Client: Which surface of the target does this nanobody cover?

Consultant: It covers a largely helical patch, with some adjoining loop, on a POTRA domain of TP_0326, a putative outer membrane protein assembly factor from Treponema pallidum. All structures and binding effects here are computed, and none has been tested experimentally.

Client: Here is the target: PSVKGIKMVGNSQIRSGDLLSKILLKKGDIYNEVKMKVDQESLRRHYLDQGYAAVKISCEAKTEAGGVVVQFTIQEG

And the starting nanobody: QLQLVESGGGLVQPGGSLRLSCEASGFISGIIVDGWYRQAPGKQRELVAFILFGTFIYYADSVKGRFTISRDNAKNTVYLQMNSLRPEDTAIYYCAASRGRDVENMQYWGKGTPVTVSS

The two are predicted to dock like this:
């Protein structure tokens, strides 16, 4: 299935655009769970590097008509 | 500029164990991903496991719970401990390393070490 969209939820201290620049998945790509997990860890690393030692990130791919929407849910701590 | 040399492959009975090693030499600076891949005869090469940023570990579902990837930074060596081996684990095992995060497009590859799991 293709990636129809990517959502960042819970990020108040780092803009979604900055976070999107740190991941491999893009709208239009074929969905790949390994890439999603790599992207989750890349986002965690970015927050840790910015001093958010208690950050927690989860990810999920939600099936929708014609593809999936990948969501990263962030608890900045 | 970076060379990877695997060792530790061989013939083993089902249920047995093997430990693969991958020693890196040359210009190591900037490597952020170390991984193991395997290719069985007639099949596409597949991801087995990787370490990202030296701390995050991923395993393919087919090996989770049986294989353990680890790294000895002082020796620039990555290991794959393979327990409870099955005939379907028979493959040539390759180590790989990369300065990029895309584990499906690794930059450096070893020549491979064969593993055969058979009675």
């Amino acid at each position: 299935p293709s990636v129809k969209g990517i959502k960042m939820v819970g990020n108040s201290q780092i803009r979604s655009g900055d976070l999107l620049s740190k991941i491999l998945l893009k709208k239009g790509d074929i969905y790949n769970e390994v890439k999603m997990k790599v992207d989750q860890e890349s986002l965690r690393r970015h927050y840790l590097d910015q001093g958010y030692a208690a950050v927690k990130i989860s990810c999920e791919a939600k099936t929708e008509a014609g593809g999936v929407v990948v969501q990263f849910t962030i608890q900045e701590g | 500029q970076l060379q990877l040399v695997e060792s530790g492959g061989g013939l083993v009975q089902p249920g047995g164990s093997l430990r693969l090693s991958c020693e890196a030499s040359g210009f190591i600076s900037g490597i952020i991903v170390d991984g193991w891949y395997r290719q069985a005869p007639g099949k596409q090469r597949e991801l087995v496991a990787f370490i990202l940023f030296g701390t995050f570990i991923y395993y393919a579902d087919s090996v989770k719970g049986r294989f353990t990837i680890s790294r000895d930074n002082a020796k620039n060596t990555v290991y794959l401990q393979m327990n409870s081996l099955r005939p379907e684990d028979t493959a040539i095992y390759y180590c790989a390393a990369s300065r990029g995060r895309d584990v499906e497009n690794m930059q450096y590859w070893g020549k491979g070490t064969p593993v055969t799991v058979s009675s």

How do they meet?

Consultant: I number each chain sequentially, without an antibody scheme. In the binder's CDR2, Phe50, Leu52, Phe53, Phe56 and Tyr58 lie along the target's helical Val34, Val38, Glu41 and Arg45, and framework Leu47 also touches Val34. In CDR3, Arg101 reaches target Lys22, Leu24, Val38 and Ser42, while Glu104 hydrogen-bonds to target Asn32.

Client: What happens in the first trial, L52H/E104H?

Consultant: Predicted binding is greatly reduced. Leu52 rests against target Val38 and Glu41, and Glu104 bonds to Asn32, but with both histidines the binder has no reliable placement. That leaves no new contacts to interpret, and neither edit can be blamed alone.

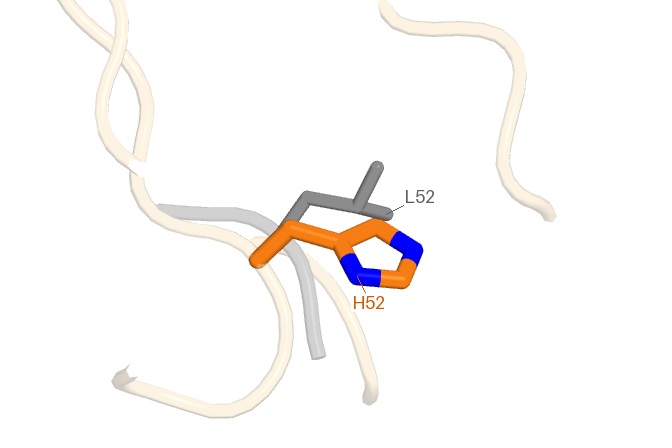
L52H, with the old binder laid onto the new pose, the old side chain gray and the new one orange; target residues, blue in close-ups, are too distant to appear. These views use one predicted model apiece and draw its polar contacts as dashes; the text goes by what most predictions agree on, which may be fewer bonds.

Client: What about I28T?

Consultant: It is predicted to be neutral, so the starting design stays. Neither side chain at this CDR1 position keeps in contact with the target. Binder Arg101 picks up a contact with target Ile23, to no evident benefit.

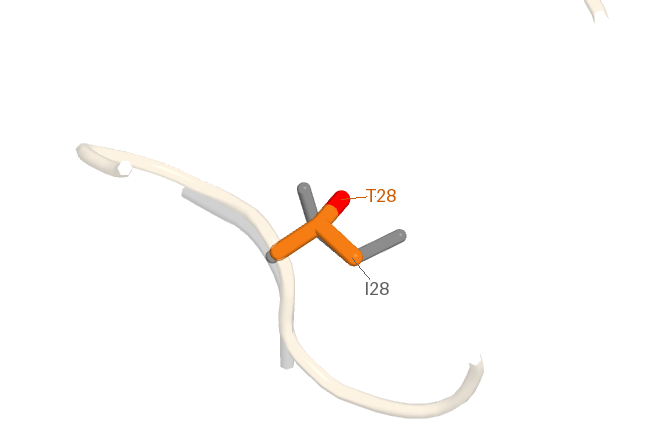
I28T, with no target residue near enough to draw.

Client: And R101T, in CDR3?

Consultant: That comes out ahead in the prediction and becomes the best design so far. Arginine hydrogen-bonds to the target's Lys22 backbone and Ser42, and lies against Leu24, Val38 and Ser42. Threonine only grazes those last three, while binder Val103 gains contact with Val38. Perhaps fitting a long, charged side chain here costs more than its hydrogen bonds return.

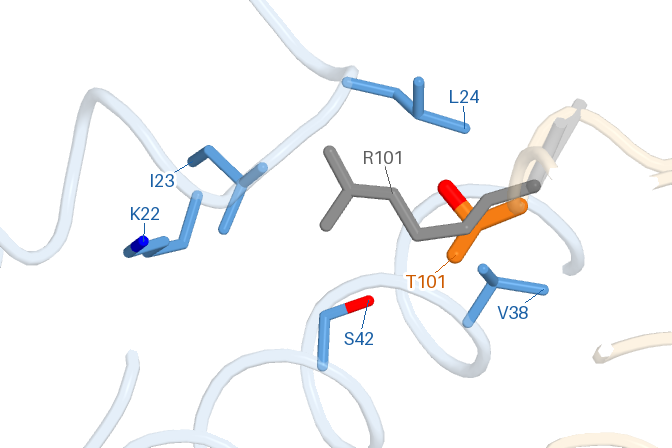
R101T beside target Lys22, Ile23, Leu24, Val38 and Ser42.

Client: With Thr101 in place, how does E104F/Q107D do?

Consultant: Predicted binding is improved, and both edits are carried forward. Phe104 trades glutamate's hydrogen bond to target Asn32 for packing against Asn32, Val34 and Lys35. An aromatic ring plausibly suits the valine and the hydrocarbon stretch of the lysine. Binder position 107, also in CDR3, has no lasting contact either way, but this trial cannot separate the two edits.

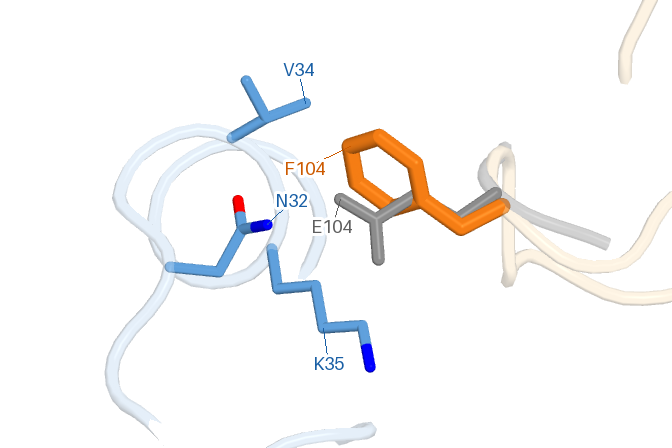
E104F beside target Asn32, Val34 and Lys35.

Client: What does I28T do on this new background?

Consultant: Predicted binding is again unchanged, and the edit is dropped. As before, neither isoleucine nor threonine settles against the target.

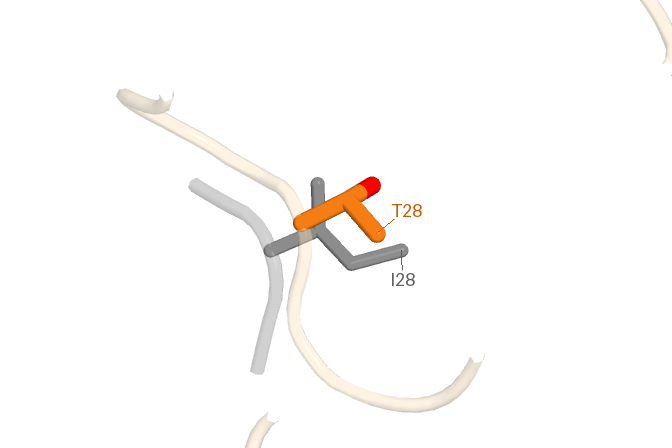
I28T, with no target residue within drawing range.

Client: How does T101K fare?

Consultant: It is expected to be a weaker binder than the best design so far. Where threonine makes only light contact, lysine restores the hydrogen bond to the target's Lys22 backbone and leans on Leu24 and Val38. Binder Thr55 also gains a hydrogen bond to target Arg45. As with arginine, I infer that a long, positive side chain is costly here despite the added contacts.

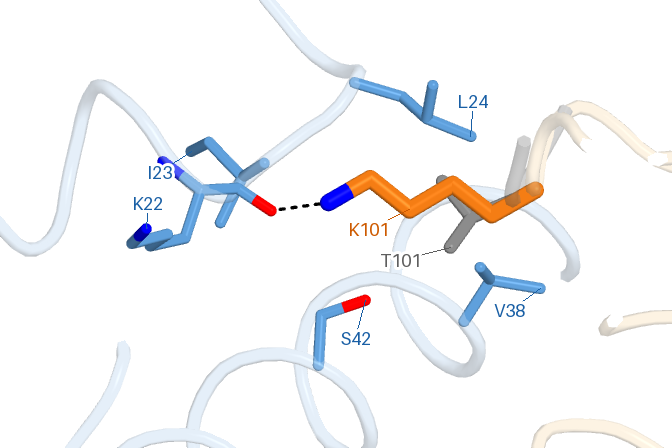
T101K beside target Lys22, Ile23, Leu24, Val38 and Ser42.

Client: And F53E, in CDR2?

Consultant: It is predicted to be strongly deleterious. Phe53 spreads over target Glu41, Ser42 and Arg45, whereas glutamate offers only a salt bridge to Arg45. Elsewhere, binder Asp102 gains a salt bridge to target Lys35, and binder Leu52 loses contact with Val38. The charge pairs apparently cannot replace the lost packing, and target Glu41 may also repel the new carboxylate.

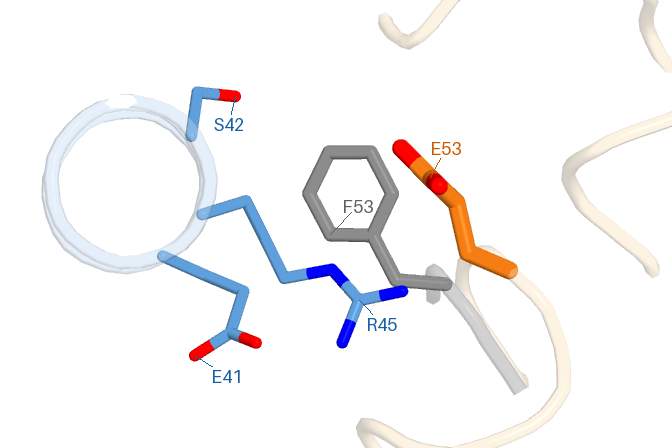
F53E beside target Glu41, Ser42 and Arg45.

Client: What comes of F104D/D107Q?

Consultant: The pair comes out behind in the prediction. Asp104 hydrogen-bonds to target Asn32 and both touches and forms a salt bridge with Lys35, but the ring's contact with Val34 is gone. Binder residue 107 still has no steady partner. I suspect the missing ring, though two things change at once.

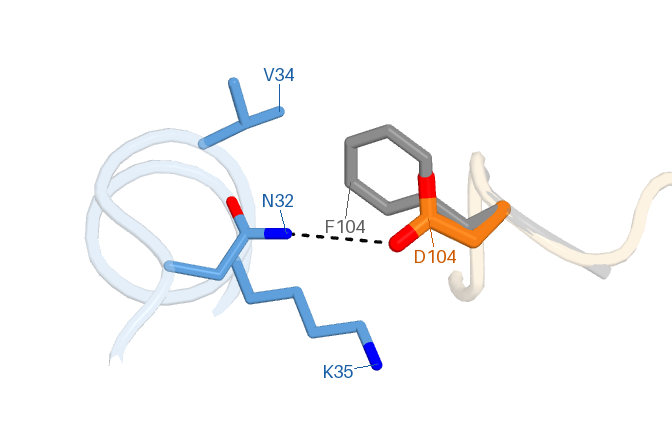
F104D beside target Asn32, Val34 and Lys35.

Client: And F104A by itself?

Consultant: Predicted binding is reduced. Alanine keeps none of the ring's contacts with target Asn32, Val34 and Lys35, and closer contact between binder Thr101 and target Val38 does not compensate. This single edit suggests that the phenylalanine side chain itself contributes.

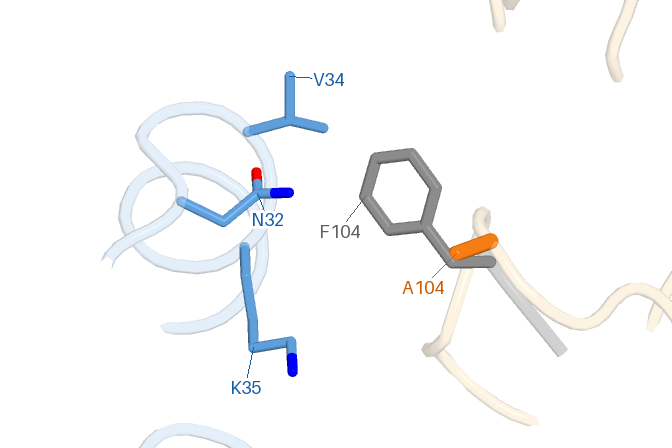
F104A beside target Asn32, Val34 and Lys35.

Client: What about S29P/F104E?

Consultant: Together they are predicted to be deleterious. Binder position 29, in CDR1, makes no stable contact as serine or proline. Glu104 replaces the ring's packing with a hydrogen bond to target Asn32 and a salt bridge to Lys35, and binder Leu52 slips off Val38. Lost nonpolar contact is a likely cause, although proline could have its own effect.

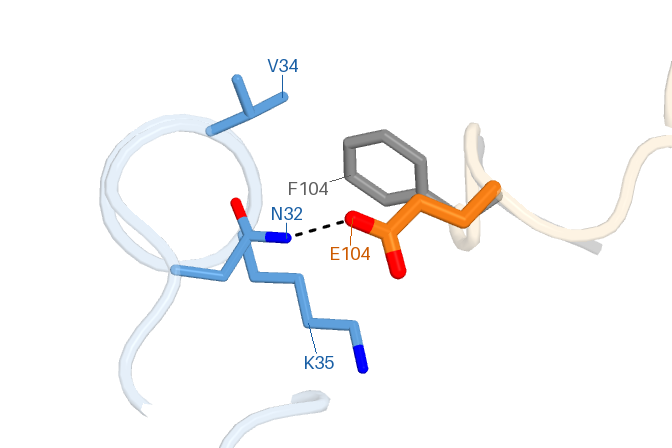
F104E beside target Asn32, Val34 and Lys35.

Client: How does F104D do alone?

Consultant: It falls far behind in the prediction. Aspartate touches target Lys35 and pairs with its charge, but the contacts with Asn32 and Val34 disappear. The loss is larger than with F104D/D107Q, where the Asn32 hydrogen bond forms, so binder position 107 may matter indirectly.

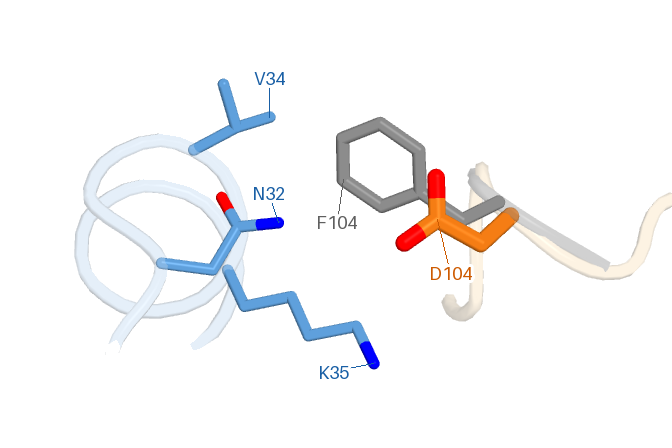
F104D with target Asn32, Val34 and Lys35 nearby.

Client: What does T101V change?

Consultant: Predicted binding stays about level, so Thr101 remains. Valine sits more firmly against target Leu24 and Val38, without threonine's faint touch on Ser42. The two are similar in size and both branch near the backbone, so shape may matter more than the hydroxyl.

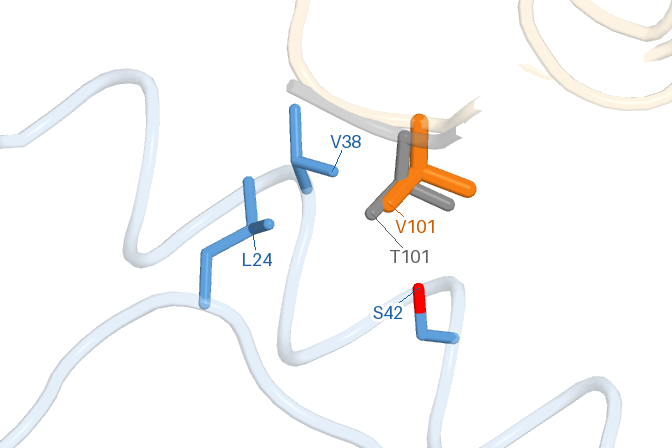
T101V beside target Leu24, Val38 and Ser42.

Client: And I32V, in the binder's CDR1?

Consultant: It is predicted to be slightly beneficial and joins the best design so far. Neither isoleucine nor valine consistently touches the target, so the contacts do not explain this small gain.

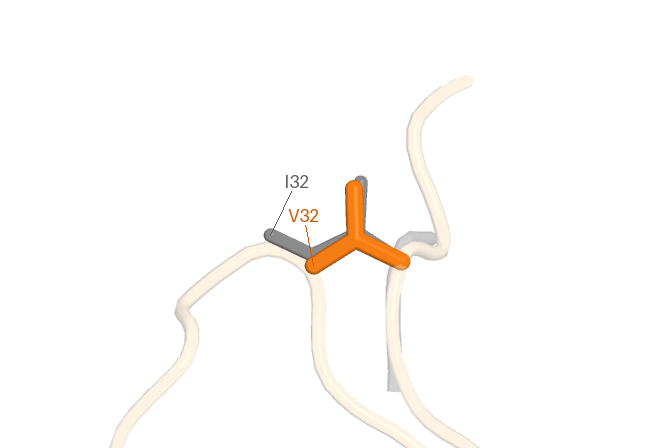
I32V, with no target residue close enough to show.

Client: With that valine kept, what does F104E do?

Consultant: A weaker binder is expected. Glutamate again bonds to target Asn32 and forms a salt bridge with Lys35, while giving up the ring's contact with Val34. The loss appears without S29P, which supports the idea that this patch prefers broad packing to charge pairing.

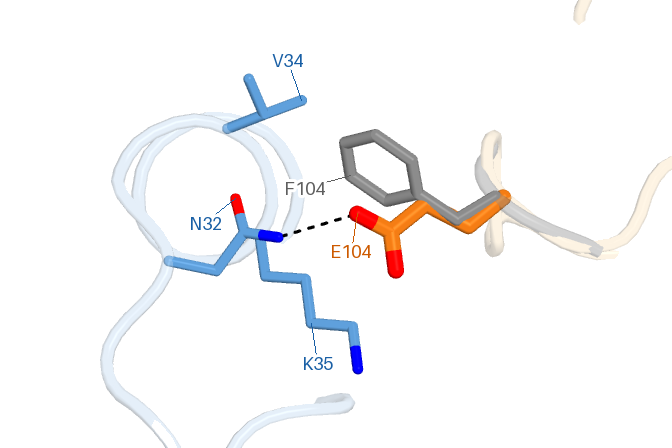
F104E with target Asn32, Val34 and Lys35 nearby.

Client: And T101L?

Consultant: It comes out behind in the prediction. Leucine presses on target Leu24 and Val38, which threonine only brushes, and binder Asp102 gains a salt bridge to target Lys35. Valine reaches the same two nonpolar residues without penalty, so leucine's extra bulk or different shape may be the trouble.

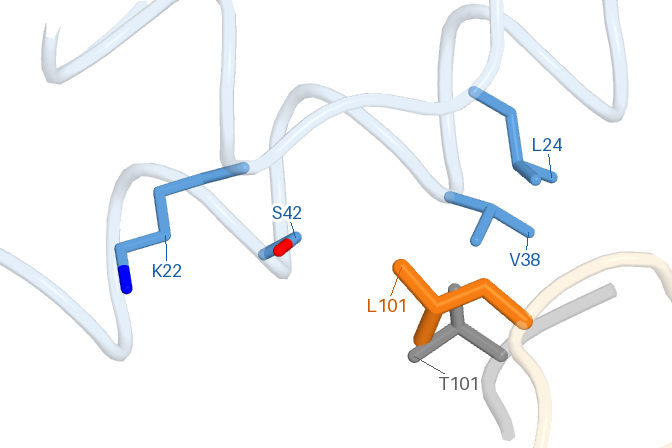
T101L beside target Lys22, Leu24, Val38 and Ser42.

Client: Which design is best overall?

Consultant: The one carrying I32V/R101T/E104F/Q107D, which has a confidently modeled interface and is predicted to bind far better than the start. Its sequence is: QLQLVESGGGLVQPGGSLRLSCEASGFISGIVVDGWYRQAPGKQRELVAFILFGTFIYYADSVKGRFTISRDNAKNTVYLQMNSLRPEDTAIYYCAASRGTDVFNMDYWGKGTPVTVSS

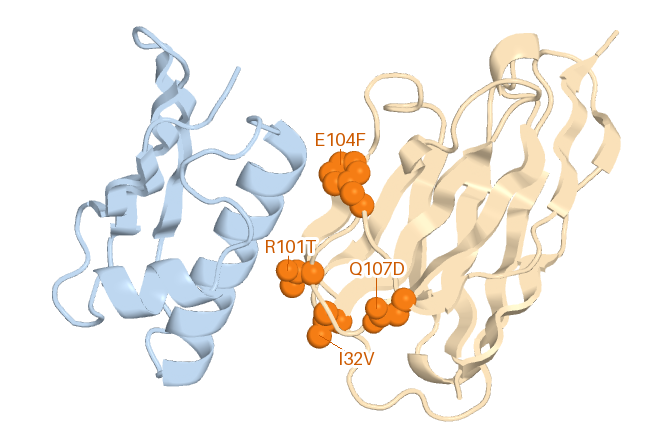
The whole final complex, with the target pale blue, the binder pale orange and side chains that differ from the start as orange spheres.

Client: So what does this target want from a binder?

Consultant: The predictions favor aromatic and nonpolar cover along its helical face. Binder Phe50, Leu52, Phe56 and Tyr58 together cover target Val34, Val38 and Glu41, and binder Asp102 touches Leu24, though none of these is varied alone. The clearest evidence supports two rings: Phe53 over target Glu41, Ser42 and Arg45, and Phe104 over target Asn32, Val34 and Lys35.

At binder position 101, the predictions favor compact threonine or valine over arginine, lysine or leucine, and at binder position 32 they slightly prefer valine to isoleucine. They argue against shrinking Phe104 to alanine, introducing histidines at 52 and 104 together, or exchanging either ring for an acidic side chain, even when that creates a salt bridge.